Researcher: The target is an ArnR1-like winged helix-turn-helix domain-containing protein from a Candidatus Bathyarchaeota archaeon.

Target sequence: MVDGLAGKRRGRIEIMMDILDRASKGMNKTDIGYGANLNLNMVNGYLPLLMKRGLIVRVDGETGDIFRITQKGRKVLKNYREIEKIT

Starting antibody Fv, numbered sequentially along each chain: VH: QVQLQQSGPEDVKPGASVKISCKASGYPFKTDTFVYNWVKQSPGKGLEWLAHIEIPASITYNPSLKSRATLTVDKSSSTVYLELRSLTSEDSSVYYCARLIIIDGQLVTKYWGQGTTVTVSS VL: DIVMTQTPSSLPVSLGDQASISCRSSQSLLDDDGDNDLEWYLQKPGQSPKLLIYKASNLFSGVPDRFSGSGSGTDFTLKISRVEAEDLGIYYCFQTLDDPRTFGAGTKLELK

Predicted structure:
Amino acid sequence: MVDGLAGKRRGRIEIMMDILDRASKGMNKTDIGYGANLNLNMVNGYLPLLMKRGLIVRVDGETGDIFRITQKGRKVLKNYREIEKIT
Amino acid sequence: QVQLQQSGPEDVKPGASVKISCKASGYPFKTDTFVYNWVKQSPGKGLEWLAHIEIPASITYNPSLKSRATLTVDKSSSTVYLELRSLTSEDSSVYYCARLIIIDGQLVTKYWGQGTTVTVSS
Amino acid sequence: DIVMTQTPSSLPVSLGDQASISCRSSQSLLDDDGDNDLEWYLQKPGQSPKLLIYKASNLFSGVPDRFSGSGSGTDFTLKISRVEAEDLGIYYCFQTLDDPRTFGAGTKLELK
């Protein structure tokens, strides 16, 4: 699946915030892709960036990797949503 | 399975520092993230949560440590370190590292190290 | 800090007895999802603690079904339907709702 279903691409920040939202309670990579309308190559590109910035953490799940938003990530997502409301 | 191997026992004098290591190994293990609790158990006493680490995001310490503790990681060796400074006899305890997993949206402590006994004697 | 009060401190039993351990928190452990952020651990003699129950009532993988957890909010109970020798040790409840995370003082399950 490829981002662009609407014919207009999201900006990088919007994509990152969509991933953070989907990872709020922890989610595997595949389901993040589906939830954020991203193909696997895009998810594989964004997750390391988000982890390096301390916004997402990778945690062992029962059957595989789970990606979960951090407290810092929640603050960033909240601030983004507040800015989005006034634009 | 993931295994946590902690460093050996420490016998030290009051005022000293110790650095306890916790090395993870086994499958499936991820070397670029660290989600751990540290727990203290004094002789004849219960468990006390000391710290939670989510590298690269954050480290949270129990205020009972009074800023005497520092957690660090070495990603190349898959090791977490707990440094305790300015030790007193009240720090004589067994110290556990524990690695968390997610089950049903909850972080839970699944893997435990064997514990490191620290004895502070005057 | 959330105070966790366990009773009793010691629980003498015979093998085959039912055992019941109480844990009370100083404030509700319900999170925003309606889950109780309460765990139960067993520490057998000479061993590290082991997870038994998470979310107050969910049995962790590999834990025998003679263990059960119940309760909500501030009052929680761990039950063992028929105590076996490998169940002896110290039981701890643990709240993960707020930092600092806190354990109960423990309940020692021991033979009479």

Modeller: Every structure and binding outcome here is a prediction, and none is measured.

Researcher: The first round is heavy I102V, in CDR-H3. The isoleucine packs against target V59, I66 and R68, and its backbone hydrogen-bonds to that of target D60. What happens?

Modeller: Affinity is expected to stay about the same. Valine, one carbon shorter, keeps the backbone bond and the packing on V59 and I66, but no longer reaches R68. That loss seems tolerable here. The starting antibody remains the working design, against which we compare edits.

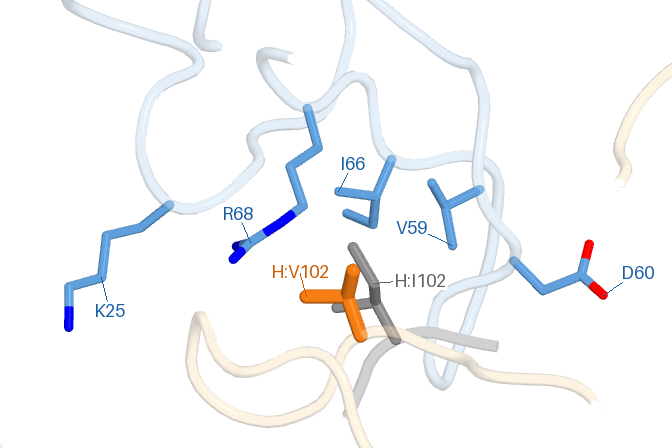
Heavy I102V, with the old side chain in gray, the new one in orange, and target residues including V59, D60, I66 and R68 in blue. In every panel, a dashed line is a polar contact in that particular model; the text goes by what most predictions agree on, which may be fewer bonds.

Researcher: What about heavy A57L? This CDR-H2 alanine rests on target loop residues G54 and T70.

Modeller: The edit is predicted to impair binding. The variant has no reliable pose, so I can't describe new contacts. Alanine may fit a space too tight for leucine. We keep A57.

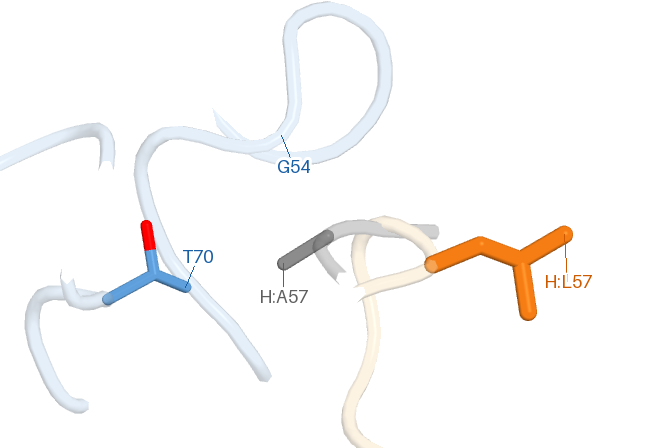
Heavy A57L overlaid on the earlier pose, beside target G54 and T70.

Researcher: Light L30V changes a CDR-L1 leucine that has no consistent contact with the target. Does it matter?

Modeller: The predicted effect is neutral. Valine makes no lasting contact either, which probably explains it, and the working design stays as it is.

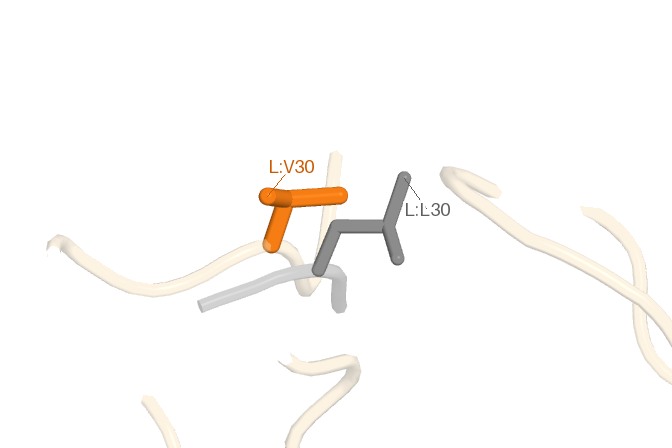
Light L30V, with no target residue near enough to show.

Researcher: And heavy P28K, in CDR-H1, where proline only grazes target D60?

Modeller: It performs about equally in silico and isn't adopted. Lysine finds no stable partner. Elsewhere, heavy K30 loses its salt bridge to target D65, and light K55 comes near the similarly charged target K25, with little apparent cost.

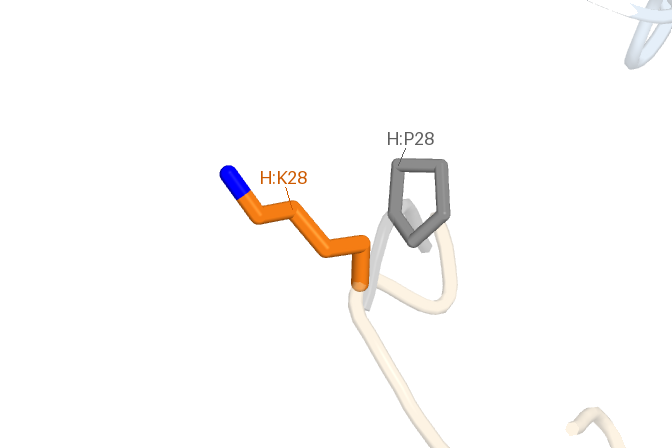
Heavy P28K, with no target residue in range.

Researcher: Heavy K30, in the same loop, packs on target R58 and forms that bridge to D65. How does K30H fare?

Modeller: Binding is predicted to be essentially unchanged. Histidine packs against and hydrogen-bonds to both residues, while heavy E54 gains a salt bridge to target R68. These contacts may simply offset the lost charge pair. Lysine stays.

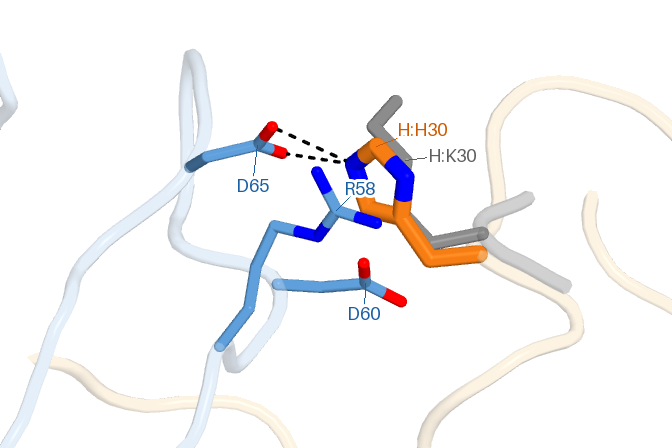
Heavy K30H near target R58, D60 and D65.

Researcher: Suppose that lysine, with its contacts to target R58 and D65, becomes arginine: heavy K30R?

Modeller: It is expected to be a comparable binder, so again nothing is carried forward. Arginine keeps the D65 bridge without packing on R58. The position seems to accept several polar side chains.

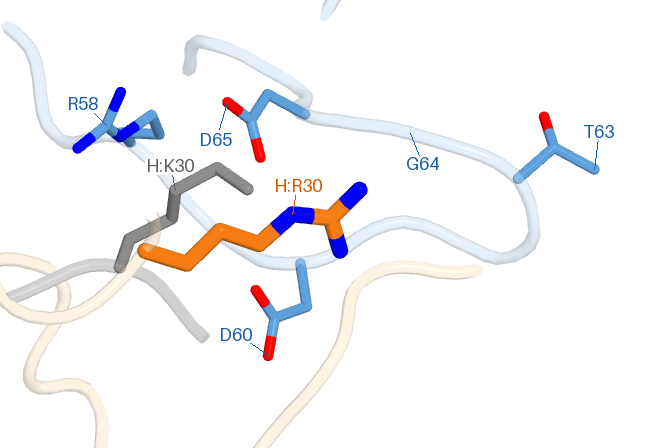
Heavy K30R with target R58, D60, G64 and D65.

Researcher: Heavy R99 in CDR-H3 forms a salt bridge with target D60. What does R99E do?

Modeller: It is expected to reduce affinity sharply, and no dependable pose emerges. Reversing the charge would set one carboxylate against another, probably turning attraction into repulsion. We retain arginine.

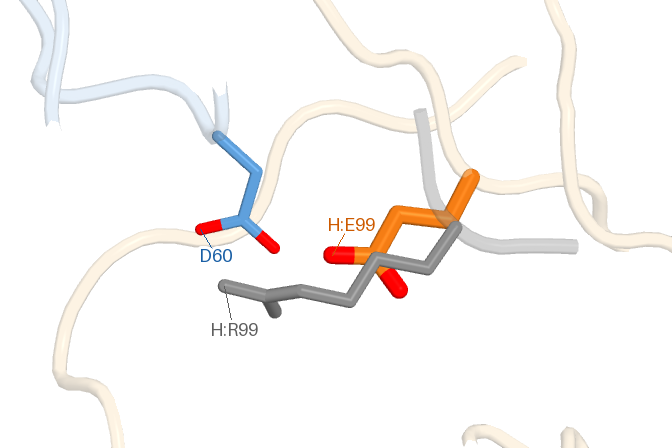
Heavy R99E beside target D60.

Researcher: Its neighbour, heavy L100, only brushes target V59. How about L100V?

Modeller: This variant outperforms in silico and becomes the working design. Valine lightly touches target V59 and D60. Heavy F29 now packs on target G64, while heavy K30 loses its D65 bridge. Such faint direct contacts explain little, but a smaller, beta-branched residue may help CDR-H3 settle against the target's strand.

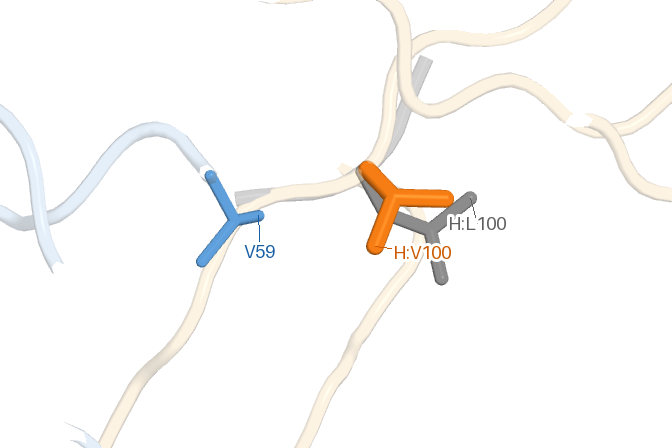
Heavy L100V next to target V59.

Researcher: Heavy G105, also in CDR-H3, hydrogen-bonds through its backbone to target R68. What comes of G105E?

Modeller: The predicted effect is negative, so glycine stays. Glutamate packs on target K25, but the R68 bond disappears, as does the contact between heavy F29 and target G64. Glycine allows backbone angles that other residues resist, and the bond may depend on that freedom.

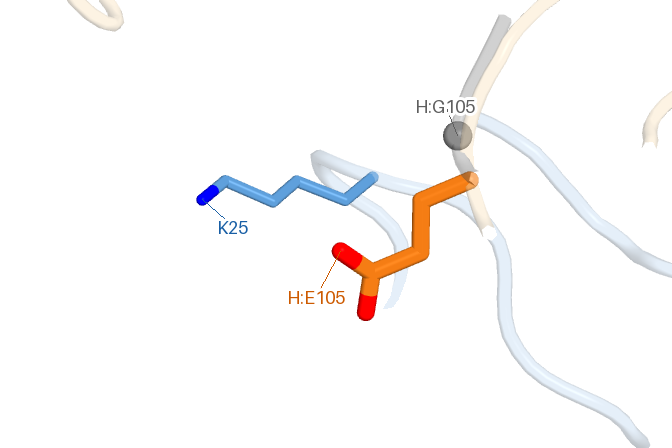
Heavy G105E with target K25.

Researcher: With heavy V100 in place, what about heavy I102V? Isoleucine still contacts target V59, I66 and R68 and bonds to the D60 backbone.

Modeller: This time it is expected to be a weaker binder, and we keep isoleucine. Valine again gives up only R68, but heavy L107 also loses target V59, and heavy F29 loses G64. Salt bridges from heavy K30 to target D65 and light D31 to target K25 appear, yet don't seem to make up for the lost packing.

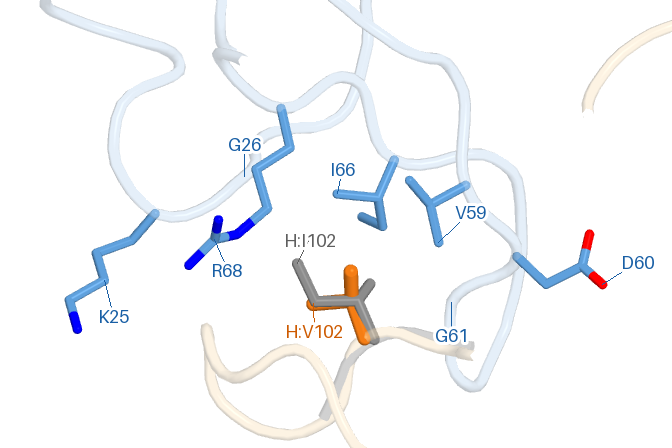
Heavy I102V among target V59, D60, I66 and R68.

Researcher: And heavy A57L on this background, where the alanine packs only on target G54?

Modeller: It underperforms in silico and is set aside. Once more the pose is uncertain. The same result on two backgrounds supports the idea that this spot has little room for a larger side chain.

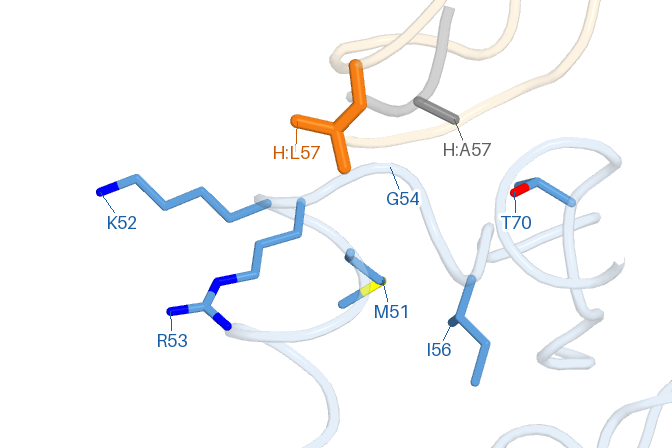
Heavy A57L near target M51, G54, I56 and T70.

Researcher: Heavy L107 in CDR-H3 lies against target V59 and R68. What is the prediction for L107F?

Modeller: Phenylalanine is expected to reduce affinity. With no trustworthy pose, the reason is a guess: a broad, rigid ring may not fit where leucine does, although both are hydrophobic. Leucine remains.

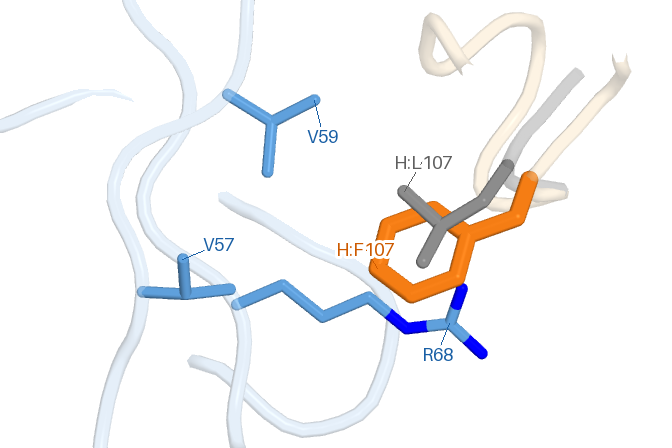
Heavy L107F with target V57, V59 and R68.

Researcher: Heavy I55 in CDR-H2 makes only glancing contact with target V57. How does I55N compare?

Modeller: It is predicted to improve binding, and joins heavy V100 in the working design. Asparagine hydrogen-bonds to the backbone of M51, in a target helix. Its amide can satisfy a polar group that isoleucine cannot, likely a good trade for so little packing.

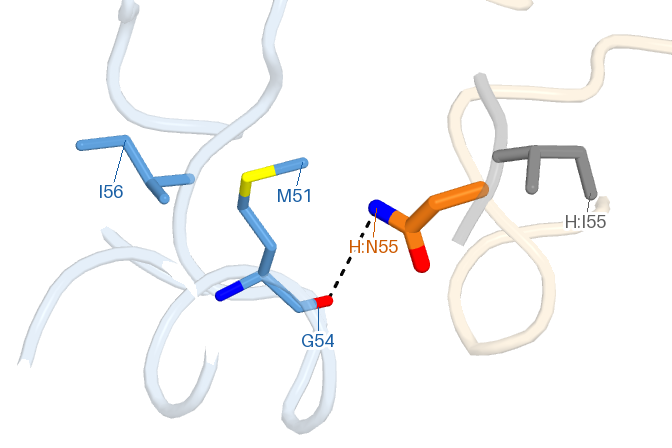
Heavy I55N near target M51, G54 and I56.

Researcher: Heavy P28 has no persistent target contact at this point. What does P28S do?

Modeller: The variant is expected to be a weaker binder, so proline stays. Serine makes no regular contact either, but heavy T31 and T33 lose hydrogen bonds to target D60, and heavy F29 leaves target G64. Heavy D104 also approaches the like-charged target E62. Proline may help shape CDR-H1, though lysine was tolerated earlier, so any such role would depend on the background or the replacement.

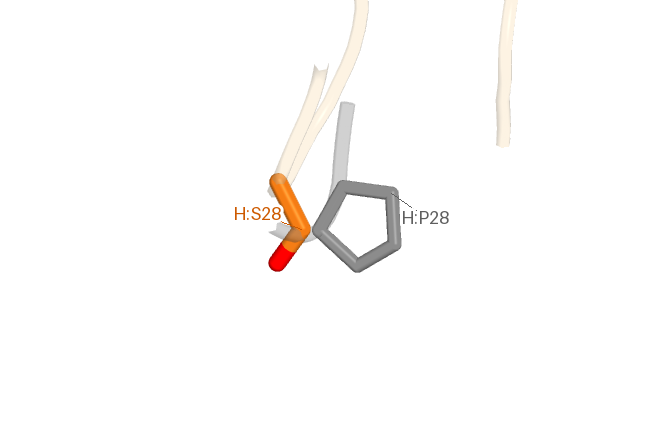
Heavy P28S, with the earlier binder overlaid on the new pose and no target residue close enough to show.

Researcher: Take heavy I102V alongside heavy V100 and N55. Isoleucine has the same packing on target V59, I66 and R68, and the backbone bond to D60. What follows?

Modeller: The predicted effect is strongly negative, and isoleucine is retained. Valine holds all those contacts except R68. Heavy I103 gains packing on target E62, but three CDR-H1 contacts go: heavy F29 with target G64, T31 with D60, and T33 with R58. Shortening this side chain may disturb how both loops sit.

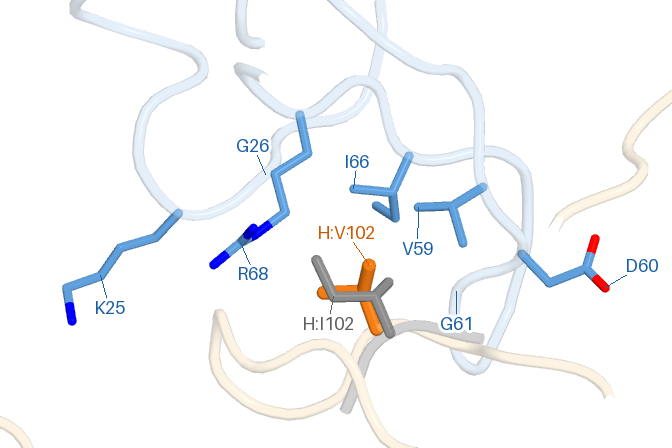
Heavy I102V beside target K25, V59, D60, I66 and R68.

Researcher: Light D37, in CDR-L1, has no stable contact with the target. What about D37Y?

Modeller: Tyrosine is expected to enhance affinity, and it enters the working design. It hydrogen-bonds to target R68 and Q71 and packs on Q71. Salt bridges also form from light D31 to target K25 and light D98 to target K75. The longer side chain probably spans a gap that aspartate cannot, offering a ring for packing and a hydroxyl for bonding.

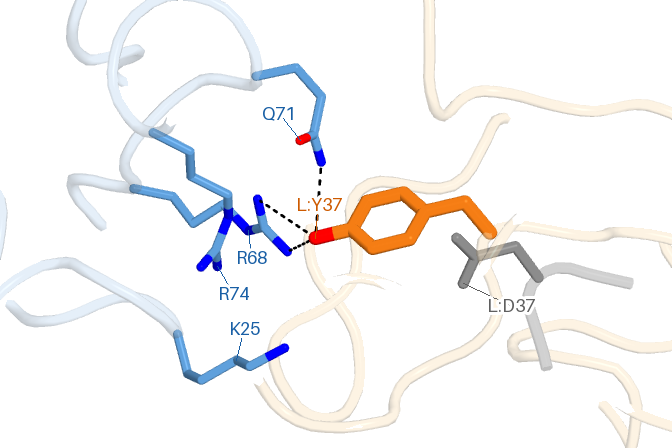
Light D37Y with target K25, R68, Q71 and R74.

Researcher: With light Y37 present, heavy I102 still packs on target V59, I66 and R68 and pairs with the D60 backbone. How does heavy I102V fare here?

Modeller: It is predicted to impair binding severely, so we keep isoleucine. Valine again loses only its R68 packing, but the whole pose shifts. Heavy T31 and T33 lose their bonds to target D60, and heavy L107 loses target V59. Heavy E54 gains contacts with target T70 and the Q71 backbone, and heavy I103 with target E62, apparently without compensating. The extra carbon seems dispensable at the start but important once the surrounding fit changes.

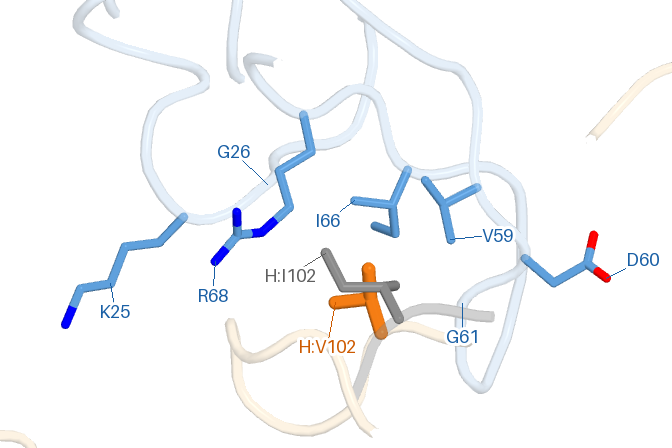
Heavy I102V with target V59, D60, G61, I66 and R68.

Researcher: Which design comes out best overall?

Modeller: The one carrying heavy L100V, heavy I55N and light D37Y. It is expected to be a much stronger binder than the starting antibody, although confidence in its predicted interface is only moderate.

Its sequence: VH: QVQLQQSGPEDVKPGASVKISCKASGYPFKTDTFVYNWVKQSPGKGLEWLAHIENPASITYNPSLKSRATLTVDKSSSTVYLELRSLTSEDSSVYYCARVIIIDGQLVTKYWGQGTTVTVSS VL: DIVMTQTPSSLPVSLGDQASISCRSSQSLLDDDGDNYLEWYLQKPGQSPKLLIYKASNLFSGVPDRFSGSGSGTDFTLKISRVEAEDLGIYYCFQTLDDPRTFGAGTKLELK

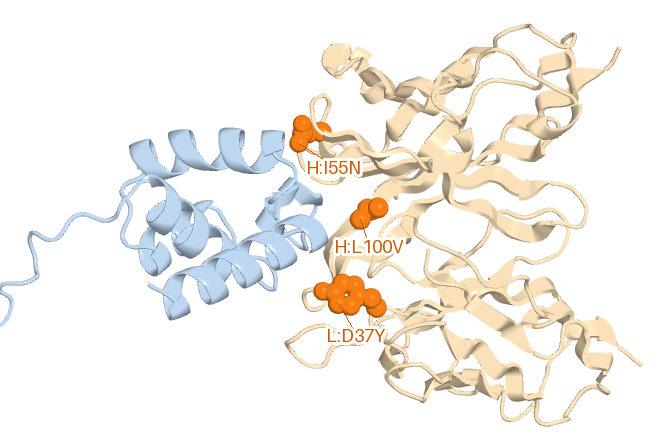
The final complex, with the target in pale blue, the binder in pale orange and the side chains that differ from the start as orange spheres.

Researcher: So what does this target want from a binder?

Modeller: The predictions favor aliphatic packing on the strand surface formed by target V57, V59, I66 and R68, supplied by heavy I102 and L107 with help from heavy V35. Target D60 is the polar hub, taking a salt bridge from heavy R99, hydrogen bonds from heavy T31 and T33, and a backbone bond from heavy I102. Nearby, heavy D32 pairs with target R58.

Around that core, they favor valine at heavy 100, glycine at heavy 105, asparagine at heavy 55 to reach the target M51 backbone, and tyrosine at light 37 to engage target R68 and Q71. Light D31, D33, D35 and D98 complement the basic target residues K25, R74 and K75, though their individual value is untested.

The predictions argue against an acid at heavy 99 or 105, extra bulk at heavy 57 or 107, serine at heavy 28 and a shorter side chain at heavy 102. Position 30 looks tolerant in both chains, but only on the starting antibody, and an edit that seems harmless on one background can be costly on another.